The target is a DUF402 domain-containing protein from Mycobacterium, or possibly one domain of it: MRAVDEYAVHPWGLYLARPTPGRDQFHYLQSWLLPSLGLRATVFHFNPGHERDHDHYLDIGEYVPGETVWRSEDHYLDIEVRTGSGAELADVDELLDAVHQGLLSQDVAELAIRRAVTAIDGLARNGYDLTHWLAGEGITLRWRDD

The starting design is a 74-residue minibinder: RRKRAAWRIYLNGGSAFFVPVAPPPTPPLDSADQFAFYESFFERLEELYENSRNKRIVKEVLETLVRLFKKIIR

The predicted pose of the binder on its target:
């Protein structure tokens, strides 16, 4: 359904880069899927007039590697990172409502919260610099220029 | 990003593509299960709070959980 321009498989994660046709705010994105941390880290390439701070967007979820097929599952929570400034966790109420509605189990919701807290603690210890934090975890993020 | 989204990501020897899948269903909690959920989850989150470096974030999660619990018992 959605094709990517480029991907790279590493022992610790999957890199993807693709255009985003039909979006008003951005025209390209790059993501790293990081199974051990339960994170998808995304950089958006914004259209002129829609620029934001040069920050990362982290989606909490389940990311399972496979030789030819990876599984990806979004668990509601996300973190907006402002490098050097802070990190903001969103959608806790949507996560808990999803458990009540039977869209998500209690165990998965707890794991999502633990993963979000772990990420924010790691960012805080590293000056809210995602790349620096992950380098200390043995994960080398590289981002393609605009 | 509205509800739980799930994908299969097929790697095809130099290209890749996403295929959406339905997430597996989970039965809704009944009222007894809801109380057990909140009790267990409070205990787990208090443990996380004690061990967390960023206690503010865990406190915000706990406060949200309390708000949702109060809506159920009213």
């Amino acid at each position: 359904m959605r094709a990517v321009d480029e991907y790279a498989v590493h022992p610790w994660g999957l890199y993807l880069a693709r255009p985003t046709p039909g979006r008003d705010q951005f025209h390209y994105l790059q993501s790293w899927l990081l199974p051990s941390l339960g994170l998808r880290a995304t950089v958006f390439h914004f259209n002129p007039g829609h620029e934001r701070d040069h920050d990362h967007y982290l989606d909490i979820g389940e990311y399972v590697p496979g030789e030819t097929v990876w599984r990806s599952e979004d668990h509601y929570l996300d973190i907006e990172v402002r490098t050097g400034s802070g990190a903001e966790l969103a959608d806790v109420d949507e996560l808990l409502d999803a458990v009540h509605q039977g869209l998500l189990s209690q165990d998965v919701a707890e794991l999502a919260i633990r993963r979000a807290v772990t990420a924010i603690d790691g960012l805080a210890r590293n000056g809210y610099d995602l790349t620096h934090w992950l380098a200390g975890e043995g994960i080398t993020l590289r981002w393609r220029d605009d | 990003r509205r509800k739980r989204a799930a994908w299969r990501i097929y790697l095809n020897g130099g290209s890749a593509f996403f295929v959406p899948v339905a997430p597996p269903p989970t039965p809704p909690l009944d009222s007894a299960d809801q109380f057990a959920f909140y009790e267990s989850f409070f205990e787990r989150l208090e443990e996380l709070y004690e061990n967390s470096r960023n206690k503010r974030i865990v406190k915000e999660v706990l406060e949200t959980l309390v708000r949702l619990f109060k809506k159920i018992i009213r």

The site has two parts. A binder hairpin pairs its first strand with the target strand around W70 and S72, and its second with target R2 and V4. Two binder helices cover a helical surface of the target, where nonpolar V92, L96, V99, I113 and V117 lie among charged and polar residues. A long binder loop links hairpin to helices, passing target G102.

All structures and binding changes described here are computed predictions, not laboratory measurements. Every mutation is in the binder, and each mutant is compared with the template, the best design so far.

## Mutant 1: T26->E

T26->E, in the long loop, is predicted to be harmless but no improvement. Threonine rests against target G102, L104 and S105, and glutamate keeps two of these contacts, giving up L104. Its charge finds no partner, and the template stays.

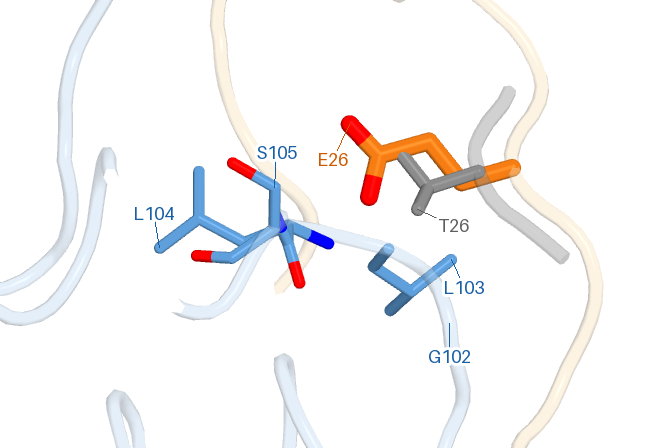
T26->E beside target G102, L103, L104 and S105, with the old side chain gray, the new one orange and target residues blue. Here and below, any dashes link polar atoms that lie close in one sampled model; only those that persist from model to model count as bonds in the text.

## Mutant 2: F41->M

F41->M, in the first helix, is computed to be favorable and enters the template. The phenyl ring lies against target L96, A109, E110 and I113, whereas methionine only grazes L96, E110 and I113. Lighter contact does not explain the gain, though a flexible chain may let the helix settle more easily.

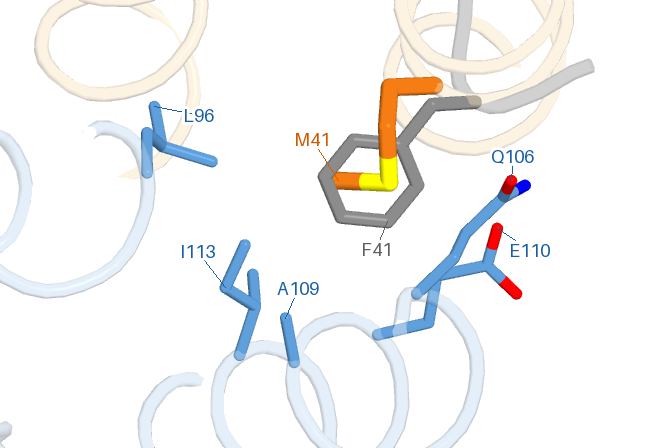
F41->M with target L96, Q106, A109, E110 and I113.

## Mutant 3: V61->I

V61->I, in the second helix, leaves predicted binding about the same and is not kept. Isoleucine retains valine's contacts with target V92 and I113 and also reaches L89. This nonpolar patch seems to have room for an extra carbon without rewarding it.

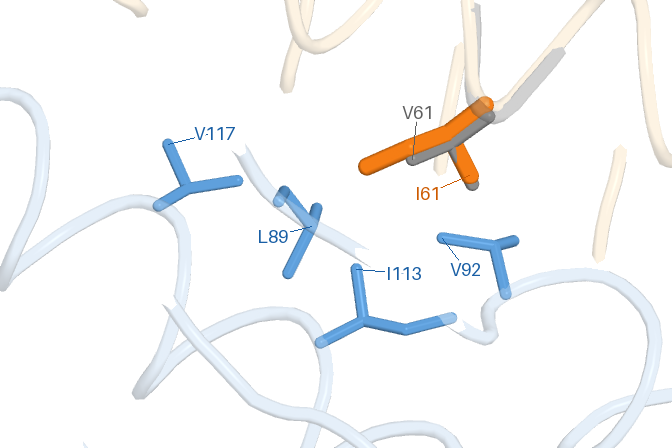
V61->I with target L89, V92, I113 and V117.

## Mutant 4: F37->Y

With F37->Y, in the first helix, the design is predicted to bind better and becomes the template. Both rings touch target V99 and Q106. Tyrosine exchanges packing against target L96 for a hydrogen bond to its backbone, and also reaches target H100. The hydroxyl probably helps by fixing the ring to a polar anchor, while binder M41 and R44 gain contact with target Q106.

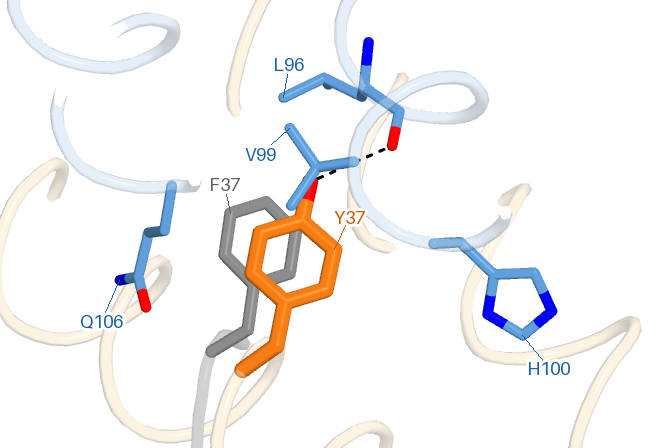
F37->Y with target L96, V99, H100 and Q106.

## Mutant 5: A5->R

A5->R, in the first strand, is computed to be unfavorable and is set aside. Arginine keeps the backbone hydrogen bond to target D74 and adds a salt bridge to it. Elsewhere, binder K3 leaves target Y76, R44 leaves target Q106, and T26 loses a hydrogen bond to target G102. The ion pair may be worth too little to offset these changes.

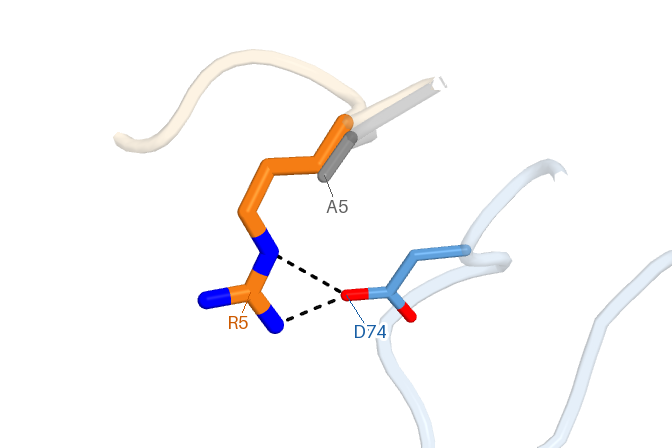
A5->R with target D74.

## Mutant 6: F18->L

F18->L, in the second strand, is predicted to be helpful and is carried forward. Leucine preserves the backbone hydrogen bond to target R2 but gives up the ring's packing against target R2, V4 and L16. Far away, binder Y38 gains contact with target H100. The local contacts offer no clear reason for the gain, but the ring appears dispensable.

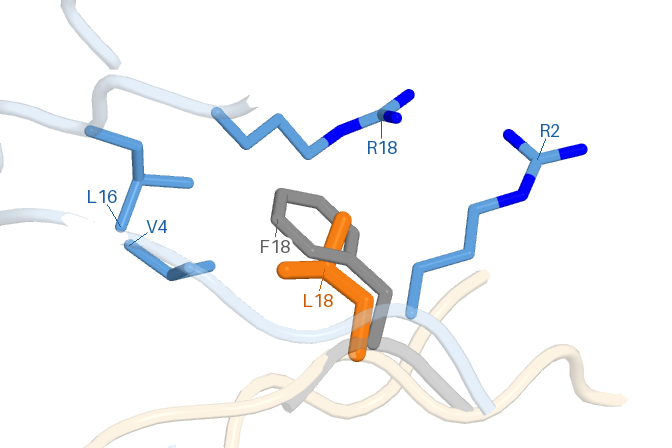
F18->L with target R2, V4, L16 and R18.

## Mutant 7: R8->E

The charge reversal R8->E, in the first strand, is predicted to be harmful and is dropped. Either side chain lies against target V69, and only the distant hydrogen bond from binder T26 to target G102 disappears. Contacts explain little here, although glutamate may be less suited to a target strand that carries E73 and D74.

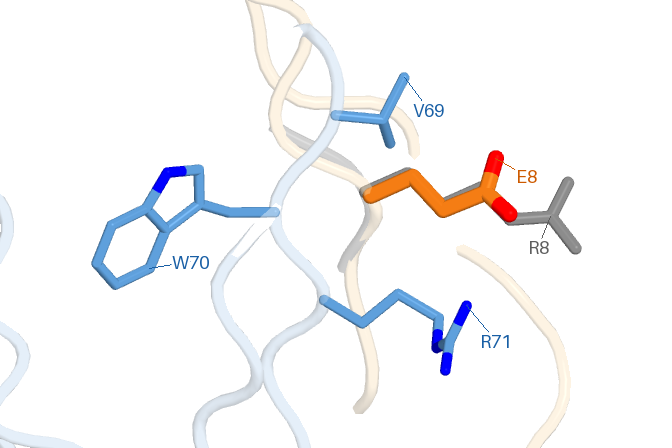
R8->E with target V69, W70 and R71.

## Mutant 8: L18->V, L68->R and I72->Y

Combining L18->V in the second strand with L68->R and I72->Y in the second helix is computed to be strongly unfavorable, so none is kept. Valine maintains the backbone bond to target R2. Arginine trades leucine's packing against target L96 and D97 for salt bridges to target D93 and D97. Tyrosine loses isoleucine's contact with target H100 and finds no lasting substitute. Lost packing along the helix is a plausible cause, but no single mutation can be blamed.

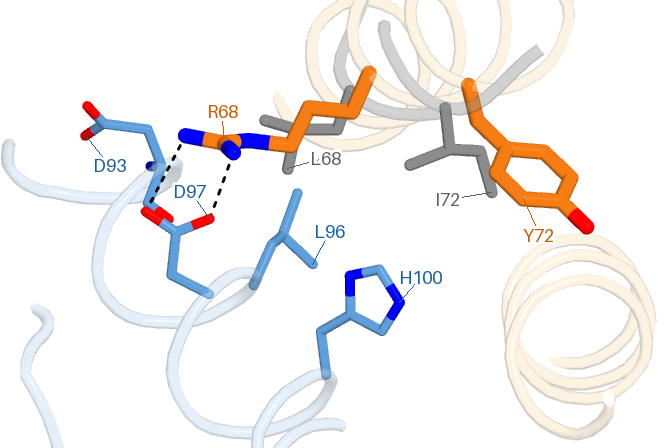
L68->R and I72->Y with target D93, L96, D97 and H100.

## Mutant 9: A6->V

A6->V, in the first strand, is predicted to bind worse, and alanine stays. Alanine touches target E73, while valine touches both E73 and R71. Valine generally suits strands, but here its extra nonpolar bulk may crowd two charged side chains.

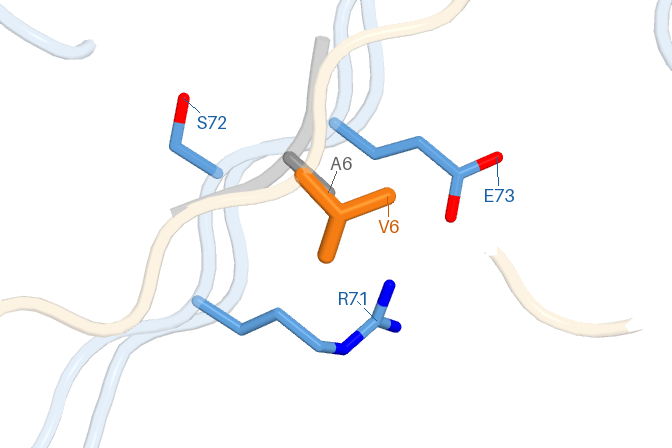
A6->V with target R71, S72 and E73.

## Mutant 10: A5->R, W7->Y and P25->Q

Together, A5->R and W7->Y in the first strand and P25->Q in the long loop are computed to be favorable, and all enter the template. R5 again forms a salt bridge with target D74. Binder Y7 keeps tryptophan's backbone bond to target S72 and its packing against target R2, and adds a hydrogen bond to that arginine. Q25 reaches target L103, where proline had no stable contact.

The loop also engages more closely: binder T26 and L29 form backbone hydrogen bonds with target G102 and H100, respectively, and P28 meets target Q101. Removing a proline may free the loop to do this. Credit cannot be divided, however, and A5->R alone is predicted to harm an earlier template.

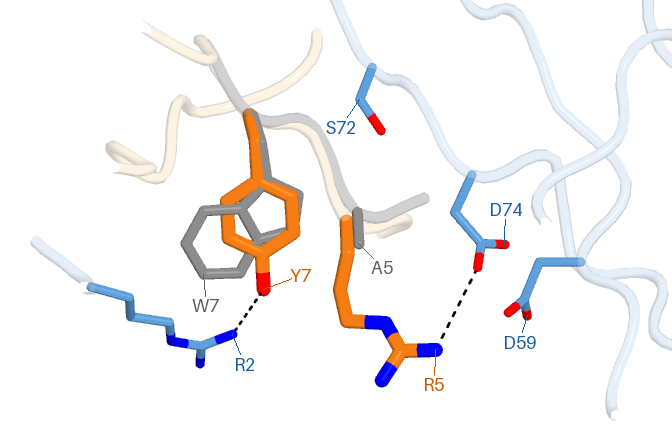
W7->Y and A5->R with target R2, D59, S72 and D74.

## Mutant 11: N54->A

N54->A, in the loop between the helices, is computed to be neutral and is not adopted. Asparagine only brushes target I120 and D121, and alanine just grazes target V117. The amide seems to contribute little at this edge.

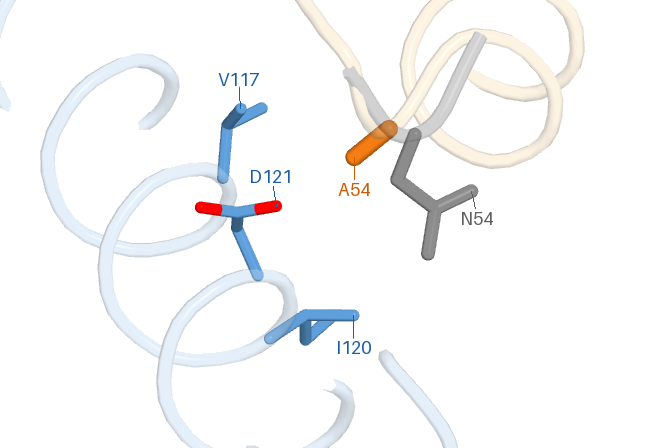
N54->A with target V117, I120 and D121.

## Mutant 12: I57->T

Predicted binding hardly changes with I57->T, early in the second helix, and the template stands. Packing against target I120 gives way to faint contacts with target L89, V117 and I120. Tolerance of a smaller, polar residue suggests that this end of the helix bears little load.

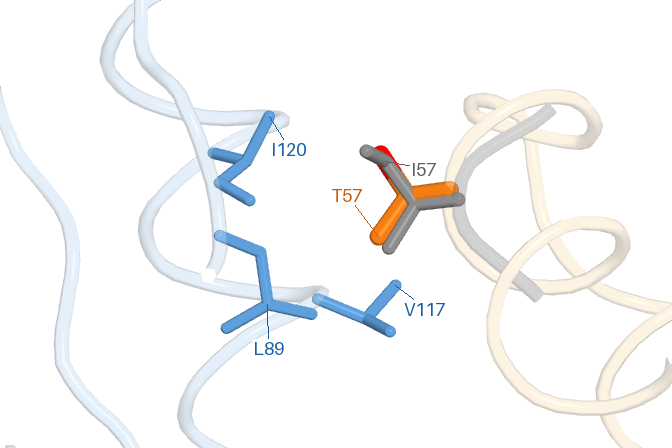
I57->T with target L89, V117 and I120.

## Mutant 13: I9->L

I9->L, in the first strand, is computed to be unfavorable and is discarded. Leucine keeps the backbone bond to target W70 and the packing against target L14 and W70, but no longer reaches target L16. The two residues are isomers, so shape probably matters: isoleucine branches nearer the backbone, which suits a strand and seems to fill this nonpolar patch better.

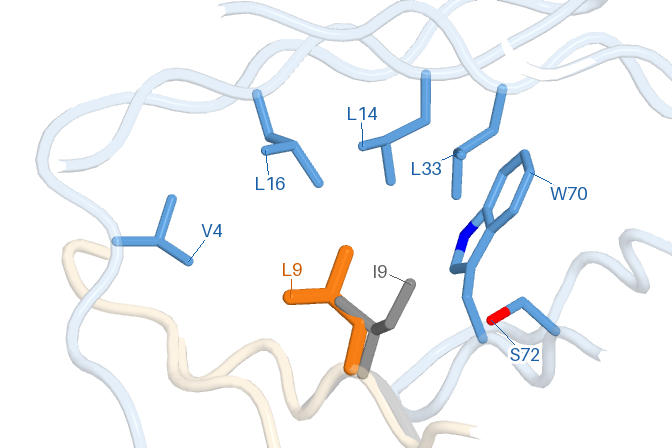
I9->L with target V4, L14, L16, L33, W70 and S72.

## Mutant 14: L68->F

With L68->F, in the second helix, the design is predicted to bind far worse, and leucine remains. Both side chains touch target L96 and D97, so the immediate contacts do not explain the loss. Binder Y38, however, loses a hydrogen bond to target H100. The rigid ring may shift the helices against the target.

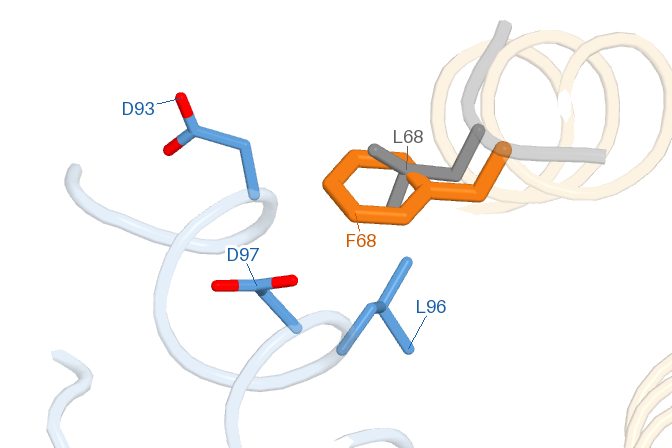
L68->F with target D93, L96 and D97.

## Mutant 15: T64->R

T64->R, one turn earlier in that helix, is predicted to be very harmful and is rejected. Threonine fits against target V92, D93 and L96, whereas arginine gains a salt bridge to D93 and loses L96. Binder L29 and Q34 also lose hydrogen bonds to target H100, and P28 leaves target Q101. A long, charged side chain probably disturbs the fit more than its ion pair can repay.

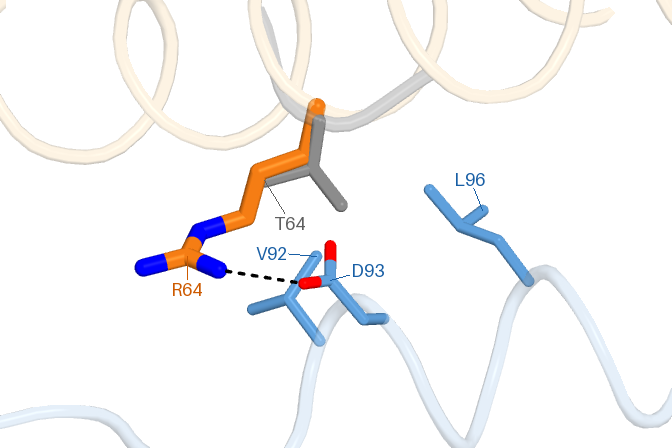
T64->R with target V92, D93 and L96.

## Mutant 16: L29->Y

L29->Y, in the long loop, is computed to be highly unfavorable and goes no further. Leucine lies against target H100 and shares a backbone hydrogen bond with it, while tyrosine only skims target Q106. Binder Q34 and Y38 lose their hydrogen bonds to H100 too. The larger ring seems to dislodge the whole cluster around this histidine.

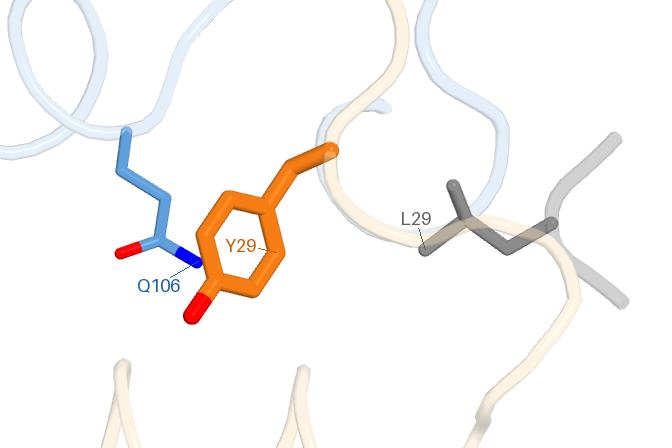
L29->Y with target Q106, the old binder being laid onto the new pose.

## Mutant 17: T26->H

T26->H, in the same loop, is predicted to be harmless, without displacing the template. The backbone hydrogen bond with target G102 survives, and ring packing replaces threonine's side-chain hydrogen bond to that glycine. Together with the glutamate mutant, this suggests that side-chain identity matters little here.

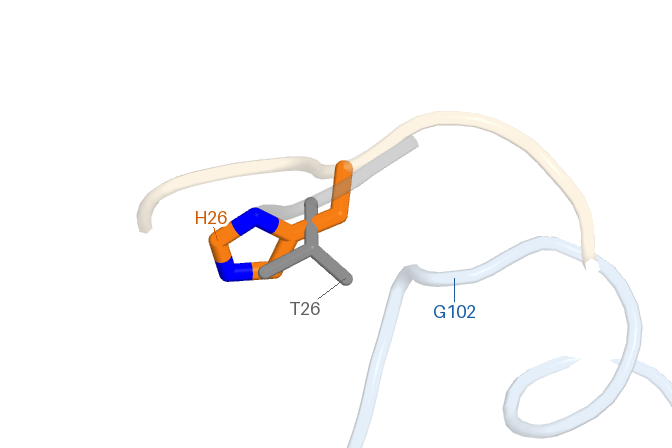
T26->H with target G102.

## Mutant 18: Y38->W

The Y38->W mutant, altered in the first helix, is predicted to bind much worse and is not retained. Tyrosine hydrogen-bonds to target H100, whereas tryptophan only rests against it. Binder L29 loses its hold on H100, and P28 leaves target Q101. The indole lacks the hydroxyl and may also push the loop aside.

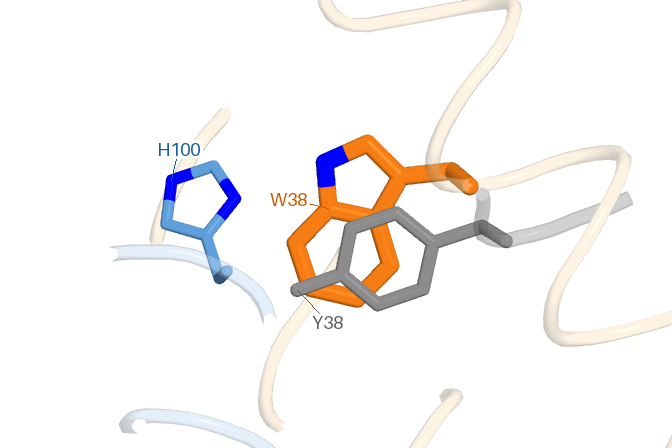
Y38->W with target H100.

## Mutant 19: S52->I

S52->I, between the helices, is computed to be unfavorable and is left out. Isoleucine turns a glancing contact with target V117 into firmer packing. Yet binder Y7 loses contact with target R2, and Q34 loses its hydrogen bond to target H100. A branched residue may strain the turn and shift distant parts of the binder.

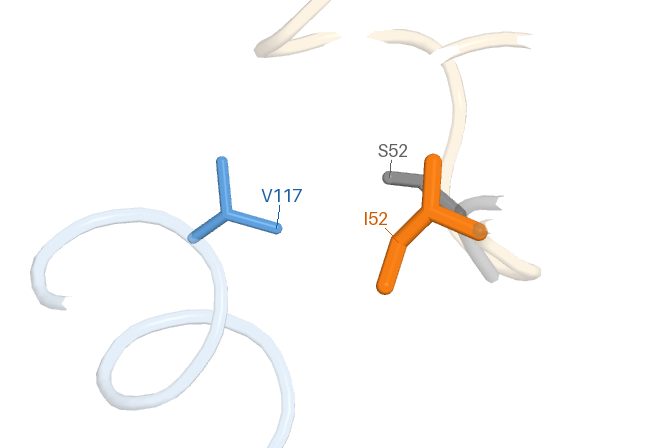
S52->I with target V117.

## What the target wants

The best design is mutant 10, carrying A5->R, W7->Y, F18->L, P25->Q, F37->Y and F41->M. It is predicted to bind far better than the starting design, with a confidently modelled interface.

Its sequence is: RRKRRAYRIYLNGGSAFLVPVAPPQTPPLDSADQFAYYESMFERLEELYENSRNKRIVKEVLETLVRLFKKIIR

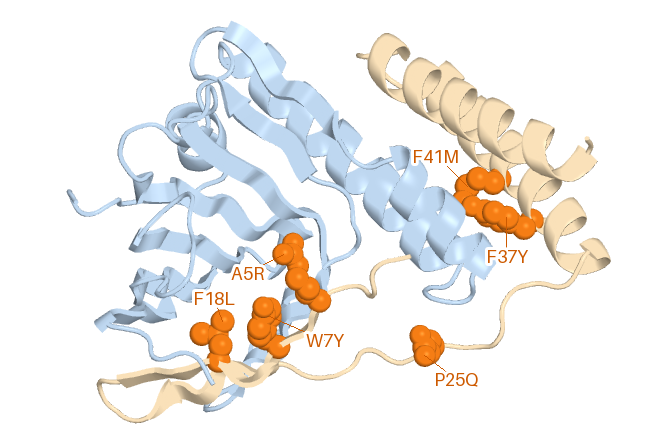
The final complex, with the target pale blue, the binder pale orange and side chains that differ from the start as orange spheres.

In the hairpin, the predictions favor backbone pairing through binder positions 5, 7, 9, 11, 16 and 18. They prefer a small residue at 6, arginine over glutamate at 8, isoleucine against target L14, L16 and W70 at 9, and leucine over phenylalanine at 18. Binder R5, Y7 and Q25 are supported only as a set.

On the helical surface, they favor leucine at binder position 29 and tyrosine at 38, which join Q34 in holding target H100. Every mutant with a large predicted loss gives up some contact with this histidine. Around target L96 and Q106, the preferred binder residues are a hydrogen-bonding tyrosine at 37, a flexible methionine at 41, a compact threonine at 64 and leucine at 68. Binder positions 26, 54, 57 and 61 tolerate the replacements tried.

The predictions argue against larger rings at binder positions 29, 38 and 68, against added nonpolar bulk at 6 and 52, and against trading packing on target L96 for a salt bridge.